The target is the nucleotide excision repair endonuclease from Brevibacillus, possibly just one domain of it.

Target sequence: MINITVPDYQEIIIYRDIKSLRVIPRHRGGIYALFDKHDQLLWGGKSGNLRRRVRSHTTGKNKDTMAWHKEVSQIQIIYVEDAVDRAIYEAYMIGRSNPRPRYNVDLNLE

Starting nanobody, with residues numbered sequentially along the chain: QVQLVESGGGLVQVGGSLRLSCVVSGSTFNTSTIGWYRQAPGKRREMVADINSIGFTNYAGSVKGRFTISRDNAKKTSYLQMNNVKPEDTGVYYCRLKSYDVYWGQGTQVTVSS

The two are predicted to dock like this:
Amino acid sequence: MINITVPDYQEIIIYRDIKSLRVIPRHRGGIYALFDKHDQLLWGGKSGNLRRRVRSHTTGKNKDTMAWHKEVSQIQIIYVEDAVDRAIYEAYMIGRSNPRPRYNVDLNLE
Amino acid sequence: QVQLVESGGGLVQVGGSLRLSCVVSGSTFNTSTIGWYRQAPGKRREMVADINSIGFTNYAGSVKGRFTISRDNAKKTSYLQMNNVKPEDTGVYYCRLKSYDVYWGQGTQVTVSS
């Protein structure tokens, strides 16, 4: 039997103007969530480079989001420096969201 | 028009348990942080716990390990499970929803008796 506890977070950062993504520092890692204009969770993910990853989702350059990238209206981020912690936080976010992210129907899609 | 309705308050013995609920309507619940605050007579309202839109939590030090906040986005509901309650947990418990604006419920009384 495995018991997993998600650690307390320090800060969630919300970006409502996706044109200003340069405020995300280069080379910072963490988890992120993408929402549409109706506040529906579209996608949850992790990256060692959040700025690059989020930009790719919003510009149509990411194959996972190219069909729906224009639906993205709000981005929420938690910086998580440790790569193992990022994987734990991502799984928790995606698995515990209700409703689940619209486009991460199965975790195996990542 | 956003409404927050708390329930589950009442009298509980020291060391006992109580579960509070907050149902939210007319809101941006999914992208908001929802939390529980409390106010004892003659004291300022203080944060007890919150849970953000993606499920991560913060707790006041005085309740950490005893209280658990949760949310159900499909039901637009937050729960506060209060275990091992102490006399100092007595007060009015308010549900708070934070998006751009802040919304409060009307509160539910919790009284811890010995």
């Amino acid at each position: 039997m495995i018991n997993i506890t998600v650690p307390d977070y320090q800060e969630i950062i919300i970006y409502r103007d996706i044109k200003s993504l340069r405020v995300i520092p280069r080379h910072r890692g963490g988890i992120y969530a993408l929402f549409d204009k109706h506040d529906q969770l579209l996608w949850g993910g992790k990256s060692g480079n959040l700025r690059r990853r989020v930009r790719s989702h919003t510009t149509g350059k990411n194959k996972d989001t190219m069909a729906w990238h224009k639906e993205v209206s709000q981005i929420q981020i938690i910086y998580v420096e440790d790569a193992v912690d990022r994987a734990i936080y991502e799984a928790y976010m995606i698995g515990r969201s209700n409703p689940r992210p619209r486009y991460n129907v199965d975790l195996n899609l990542e | 028009q956003v409404q927050l309705v708390e329930s589950g308050g009442g009298l509980v013995q020291v060391g006992g348990s109580l579960r509070l609920s907050c149902v939210v309507s007319g809101s941006t619940f999914n992208t908001s942080t929802i939390g529980w605050y409390r106010q004892a007579p003659g004291k300022r309202r203080e944060m007890v716990a919150d849970i953000n839109s993606i499920g991560f939590t913060n707790y006041a030090g005085s309740v950490k390990g005893r209280f658990t906040i949760s949310r159900d986005n499909a039901k637009k509901t937050s729960y506060l499970q209060m275990n091992n309650v102490k006399p100092e947990d007595t007060g009015v418990y308010y549900c708070r929803l934070k998006s751009y604006d802040v919304y409060w419920g009307q509160g539910t009384q919790v009284t811890v008796s010995s």

Every verdict on binding below comes from a computed score of a modelled interface, and the structures are computed too, so nothing here has been measured in a lab.

Step 1 pairs N30H + T31Y, neighbors in the binder's first CDR loop. In the starting design, N30 packs against the target's D39. T31 rests on the target's F35 and D39, and its backbone hydrogen-bonds to Q76. It is N30H + T31Y that is being evaluated, and the resulting binder is predicted to be looser than the best design so far, so the start is kept. The model finds no reliable placement for the variant, so its new contacts can't be read. One possible reason is size: tyrosine is far bulkier than threonine in a spot that holds a small side chain. The two mutations are not separated here.

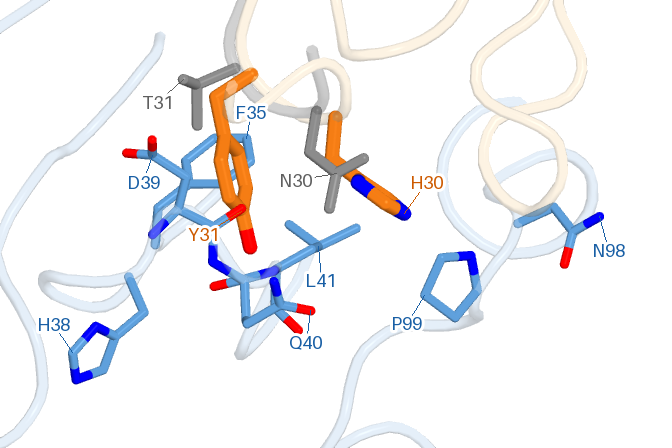
N30H + T31Y laid onto the earlier design's pose, with the old side chains in gray, the new ones in orange and target residues including F35, D39 and Q40 in blue. Throughout, dashed lines are the polar contacts of just the one model drawn; the description keeps to bonds found in a majority of the models.

Step 2 is Y59R, at the end of the second CDR loop. The binder's Y59 makes only marginal contact with the target's D8. Here's the takeaway for Y59R: binding is predicted to improve, and R59 is carried forward. The new side chain also only grazes D8, so the contacts don't really explain the gain. Arginine's positive charge near an acidic residue may help a little, but that is a tentative reading.

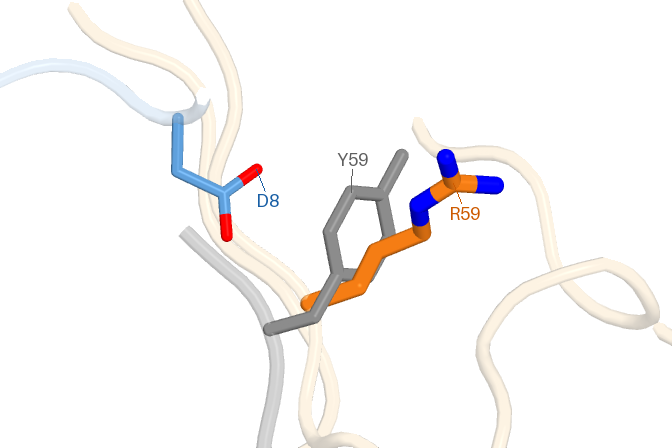
Y59R on the binder, shown beside the target's D8.

Step 3 combines T31S + F56M. The binder's T31 packs on the target's F35, D39 and Q74, with its backbone hydrogen-bonded to Q76. F56, in the second CDR loop, sits among the target's V6, Y9, I31, I78, Y89, Y92 and M93. The effect of T31S + F56M on target engagement is a predicted reduction relative to the best design so far, and neither mutation is kept. No trustworthy pose emerges. Methionine is greasy but lacks the aromatic ring that can stack with the target's tyrosines, which may matter, though the pair can't be untangled.

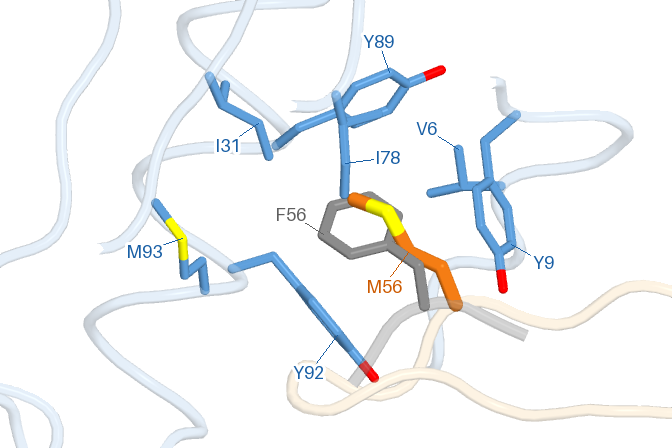
F56M on the binder, surrounded by target residues including V6, I78, Y89 and Y92.

Step 4 is N58Y, in the second CDR loop. N58 packs on the target's D8 and Y9, and its side chain hydrogen-bonds to the backbone of Y9. It is N58Y that is being evaluated, and the resulting binder is predicted to be looser than the best design so far, so N58 stays. Y58 keeps just a faint touch on Y9. Elsewhere, the binder's N52 lets go of the target's I12, and Y100 lets go of R16. In this setting, the ring seems not to make up for the lost polar contact.

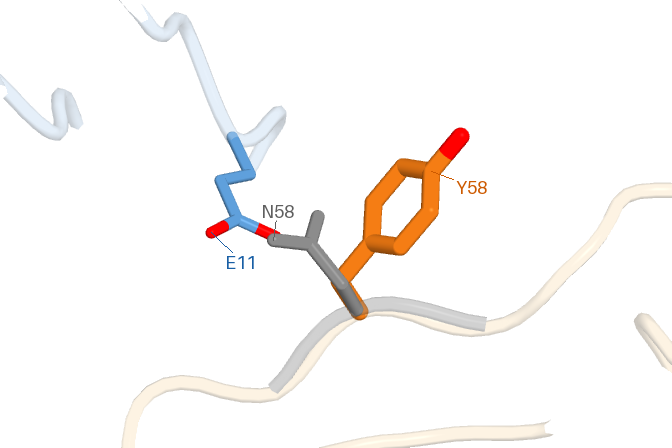
N58Y, with the old binder laid onto the new pose, near the target's E11.

Step 5 is I54L, at the tip of the second CDR loop. I54 packs on the target's I12, I78 and M93, a greasy patch. Here's the takeaway for I54L: binding is predicted to improve, and L54 joins the best design so far. Leucine keeps all those contacts and adds the target's F35. Since both side chains are hydrophobic, the likeliest reason is slightly broader coverage of the same patch.

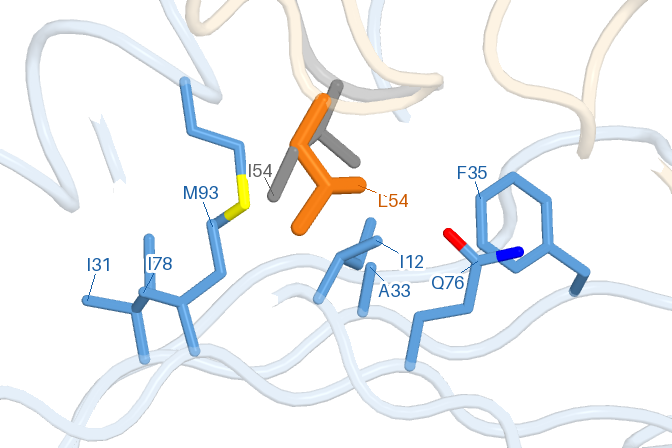
I54L on the binder, against target residues including I12, F35, I78 and M93.

Step 6 brings D50Y + N52F + T57V, all in or beside the second CDR loop. The binder's D50 hydrogen-bonds to the target's Y9, N52 packs on Y9 and I12, and T57 lightly brushes D8 and Y9. The effect of D50Y + N52F + T57V on target engagement is a large predicted reduction relative to the best design so far, and all three are dropped. The model settles on no dependable pose. Swapping polar side chains for greasier ones may cost the hydrogen bond to Y9, but no single mutation can be blamed.

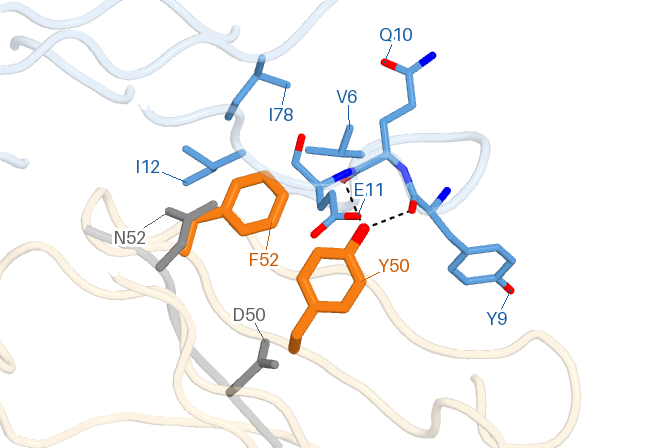
D50Y and N52F on the binder, near target residues including Y9, Q10 and I12.

Step 7 is L54F + G55F + N58Y, again in the second CDR loop. L54 packs on the target's I12, F35, I78 and M93. G55 offers a backbone hydrogen bond to Y92, and N58 packs on D8 and Y9. It is L54F + G55F + N58Y that is being evaluated, and the resulting binder is predicted to be tighter than the best design so far, so all three carry forward. F54 now reaches the target's I12, I31, Y32, A33, Q76, I77, I78 and M93. F55 keeps the backbone bond and packs on Y92, R96 and S97, while Y58 rests on D8. Some contacts to Y9 and M93 from elsewhere in the loop disappear. The added aromatic surface is a plausible source of the gain, but the three mutations arrive together.

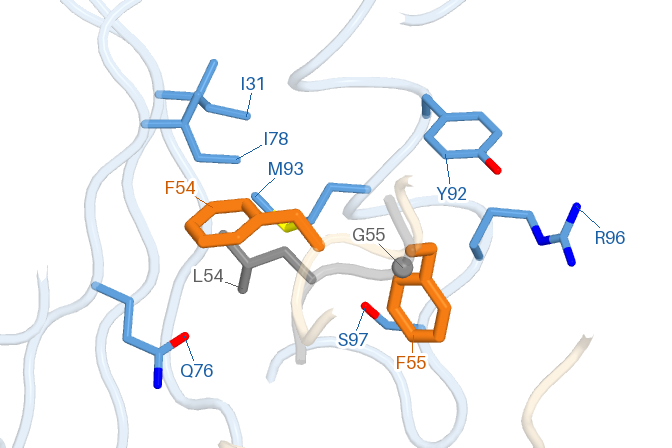
L54F and G55F on the binder, facing target residues including I78, Y92, M93 and R96.

Step 8 is Y100F, in the third CDR loop, where Y100 makes slight contact with the target's R16. Here's the takeaway for Y100F: binding is predicted to hold about steady, and Y100 is retained. F100 packs on R16 a little more firmly. The tyrosine's hydroxyl probably contributes little here, since removing it changes so little.

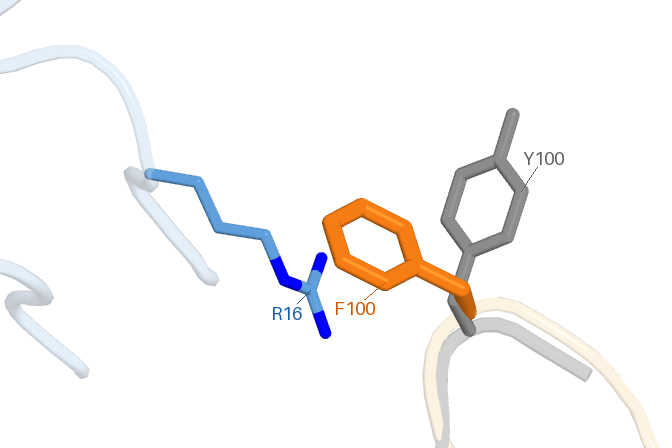
Y100F on the binder, beside the target's R16.

Step 9 tries T31S + F54I + Y58N. T31 packs on the target's F35, D39 and Q74, with backbone hydrogen bonds to D39 and Q76 and a side-chain one to D39. F54 fills the greasy patch described above, and Y58 packs on D8. The effect of T31S + F54I + Y58N on target engagement is a large predicted reduction relative to the best design so far, and none is kept. S31 holds its hydrogen bonds and F35. I54 reaches only I31, I78 and M93, and N58 merely grazes D8. The shrunken hydrophobic contact at 54 is a likely contributor, though not an isolated one.

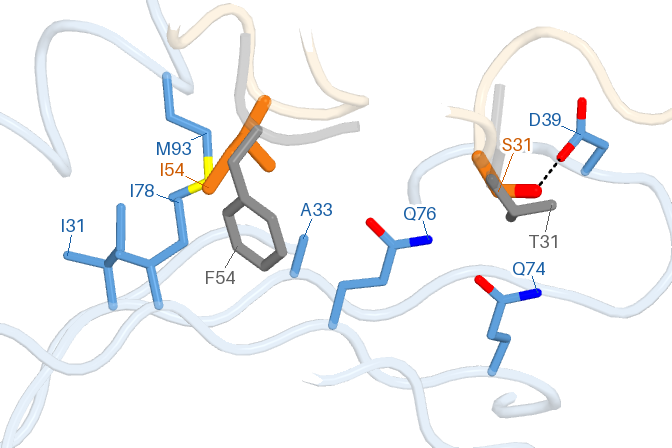
T31S and F54I on the binder, near target residues including D39, Q76, I78 and M93.

Step 10 is F54Y alone. F54 packs on the target's I12, I31, Y32, A33, Q76, I77, I78 and M93. It is F54Y that is being evaluated, and the resulting binder is predicted to be far looser than the best design so far, so F54 stays. The modelled complex is too uncertain to read contacts from. The mutation adds only a hydroxyl, and a polar group probably sits poorly in such greasy surroundings.

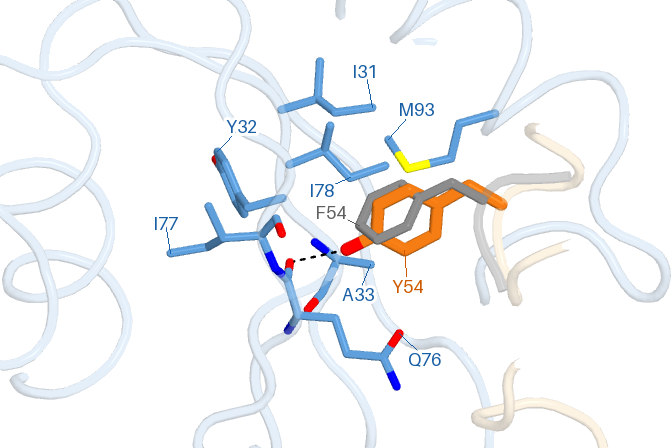
F54Y on the binder, among target residues including I31, A33, I78 and M93.

Step 11 is T28L + F29D + N30K, in the first CDR loop. All three old residues meet the target's D39: T28 packs on it, F29 hydrogen-bonds to it through its backbone, and N30 packs on it while bonding through both backbone and side chain. Here's the takeaway for T28L + F29D + N30K: binding is predicted to deteriorate badly, and the old trio remains. No pose can be trusted. An aspartate at 29 could put negative charge near the target's own aspartate, but the mutations can't be judged apart.

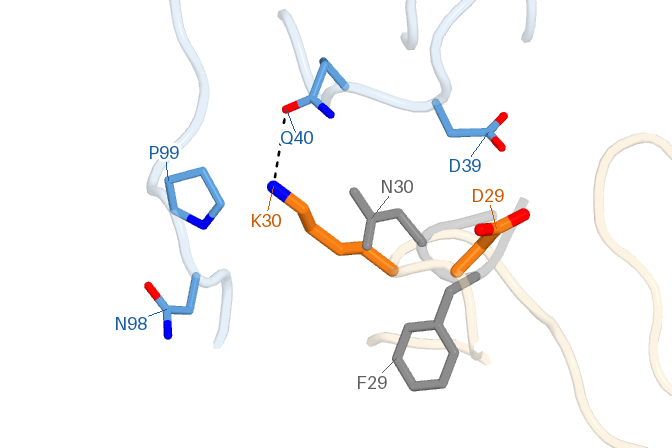
F29D and N30K on the binder, near the target's D39, Q40, N98 and P99.

Step 12 is N52S + F54W. N52 packs on the target's I12, and F54 fills the hydrophobic patch. The effect of N52S + F54W on target engagement is a large predicted reduction relative to the best design so far, and both are rejected. The binder shifts to a different pose. S52 now packs on the target's F35 and hydrogen-bonds to Q76, while W54 lands on A33, L41, G44, M93, I94 and P101. Tryptophan may simply be too large for phenylalanine's place, though N52S could also play a part.

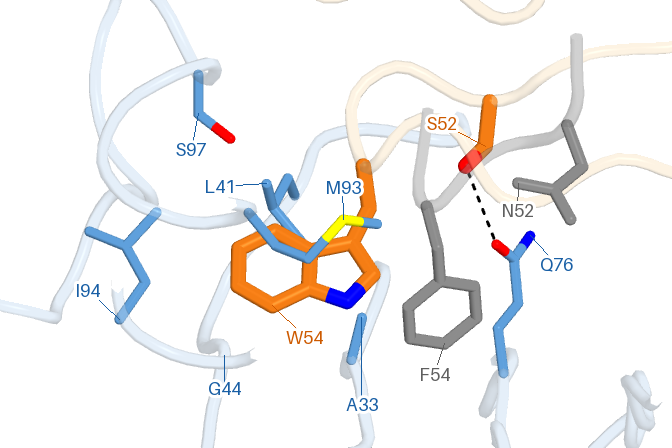
N52S and F54W on the binder, near target residues including A33, L41, Q76 and M93.

Step 13 is T31G alone. T31 packs on the target's F35, D39 and Q74, bonds to D39 through its side chain, and uses its backbone to bond to D39 and Q76. It is T31G that is being evaluated, and the resulting binder is predicted to be looser than the best design so far, so T31 stays. G31 keeps only the backbone bonds. The loss fits a useful role for the small polar side chain.

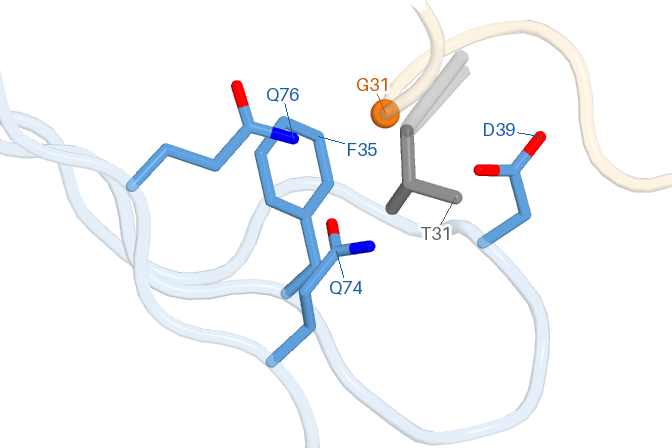
T31G on the binder, beside the target's F35, D39, Q74 and Q76.

Step 14 is T31S + R59Y. T31 has the contacts just described, and R59 has no steady contact with the target. Here's the takeaway for T31S + R59Y: binding is predicted to improve, and both carry forward, returning position 59 to its starting tyrosine. S31 keeps F35 and every hydrogen bond but gives up packing on D39 and Q74. Y59 makes no steady contact either. The contacts don't explain the gain, and the pair leaves its source open.

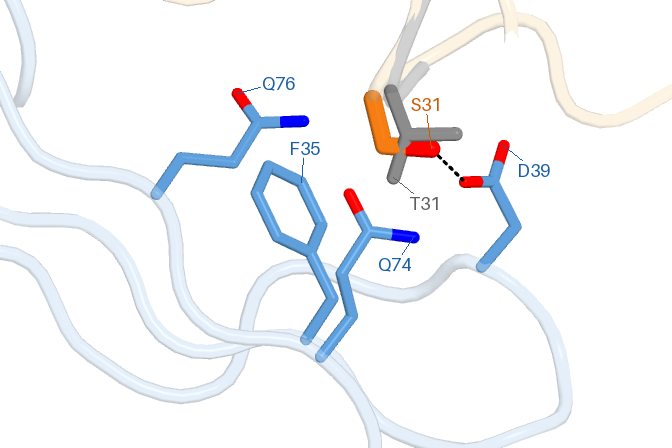
T31S on the binder, beside the target's F35, D39, Q74 and Q76.

Step 15 is S31D. S31 packs on the target's F35, with side-chain and backbone hydrogen bonds to D39 and another backbone bond to Q76. The effect of S31D on target engagement is a predicted reduction relative to the best design so far, and S31 stays. D31 keeps the backbone bonds and F35, and gains packing and a hydrogen bond with Q74. But it also sits close to D39, and repulsion between the two negative charges probably outweighs the gains.

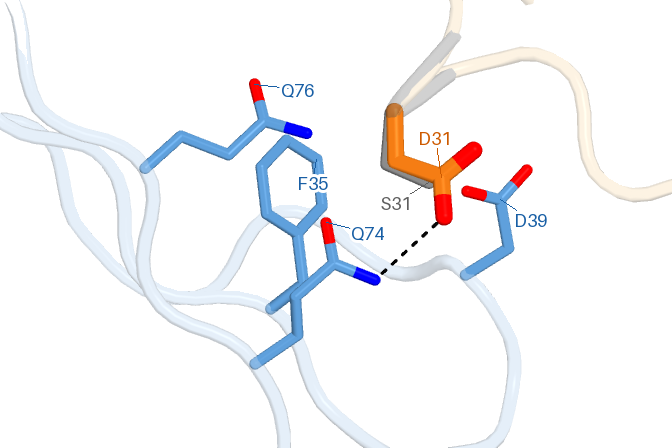
S31D on the binder, beside the target's F35, D39, Q74 and Q76.

Step 16 is Y58N. Y58 now packs on the target's V6 and Y9, and its side chain hydrogen-bonds to the backbone of Q10. It is Y58N that is being evaluated, and the resulting binder is predicted to be about as tight as the best design so far, so Y58 is retained. N58 swaps those contacts for a hydrogen bond to Y9, and the binder's Y100 loses its packing on R16. Both side chains can offer polar contact here, which may be why the change roughly evens out.

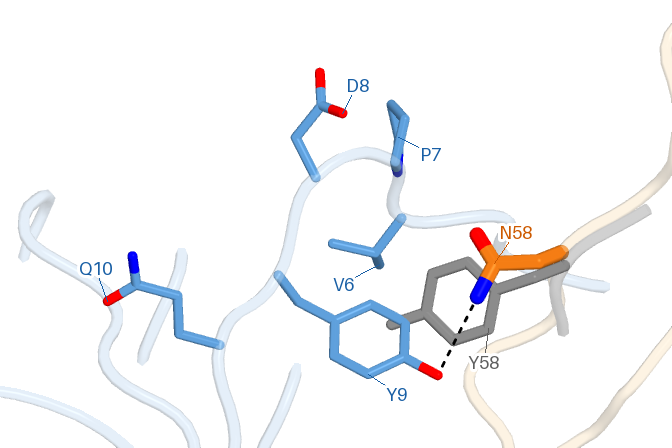
Y58N on the binder, near target residues including V6, D8, Y9 and Q10.

Step 17 is F54V + Y100R. F54 packs on the target's I12, I31, Y32, A33, Q76, I78 and M93, while Y100 packs on R16. Here's the takeaway for F54V + Y100R: binding is predicted to deteriorate badly, and neither is kept. V54 touches only M93. R100 finds new partners, with a salt bridge to the target's D17 and both packing and a backbone hydrogen bond to Y15. Those apparently don't repay the lost hydrophobic contact, though the two changes are not separated.

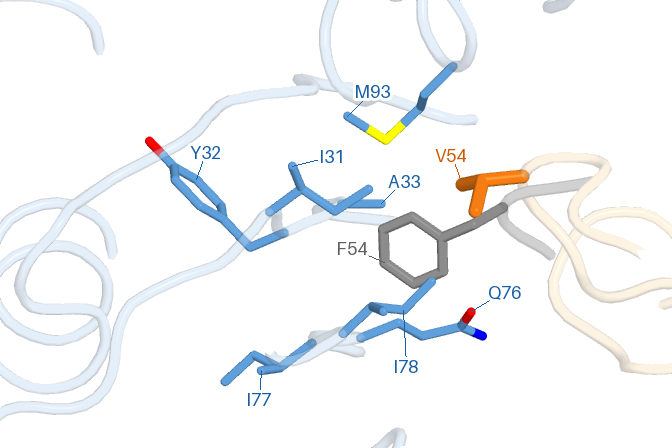
F54V on the binder, among target residues including I31, A33, I78 and M93.

The overall best is therefore the design from step 14, predicted to bind far better than the start, from which it differs by T31S + I54F + G55F + N58Y.

Final nanobody: QVQLVESGGGLVQVGGSLRLSCVVSGSTFNSSTIGWYRQAPGKRREMVADINSFFFTYYAGSVKGRFTISRDNAKKTSYLQMNNVKPEDTGVYYCRLKSYDVYWGQGTQVTVSS

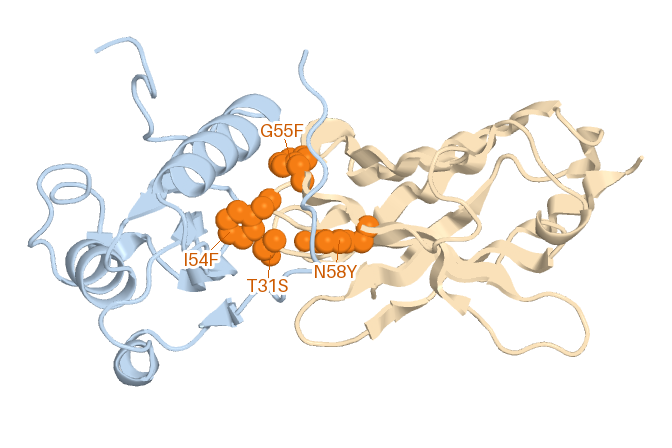
The whole final complex, with the target in pale blue, the binder in pale orange and the side chains that differ from the start as orange spheres.

What does this target want from a binder? The predictions favor a greasy, aromatic second CDR loop. Position 54 matters most clearly: it faces the target's I12, I31, I78 and M93, and phenylalanine is the best side chain found there. Leucine beats isoleucine, and tyrosine alone is strongly disfavored. Valine, isoleucine and tryptophan also appear in poor designs, but always with other mutations. Phenylalanine at 55 looks helpful against Y92 and R96, though it was never tested alone. Phenylalanine at 56 fits its pocket near Y89 and Y92, and the one attempt to replace it, made alongside another mutation, fares worse.

The first CDR loop has a different job, gripping the target's D39 and Q76. Position 31 favors something small with a hydroxyl, either threonine or serine. Glycine gives up too much, and aspartate brings unwanted negative charge near D39. Tyrosine there also does poorly, but only in a paired test. Positions 28 to 30 are best left alone, since the one joint change to them is heavily penalized.

Other positions are more forgiving or less clear. At 58, asparagine and tyrosine trade places depending on the surrounding loop. At 59, arginine and tyrosine each appear in an improving step, without contacts that explain why. At 100, an aromatic ring resting on R16 is enough, with or without its hydroxyl. Around 50, 52 and 57, the predictions warn against replacing the polar side chains with greasy ones all at once, but don't say which swap does the harm.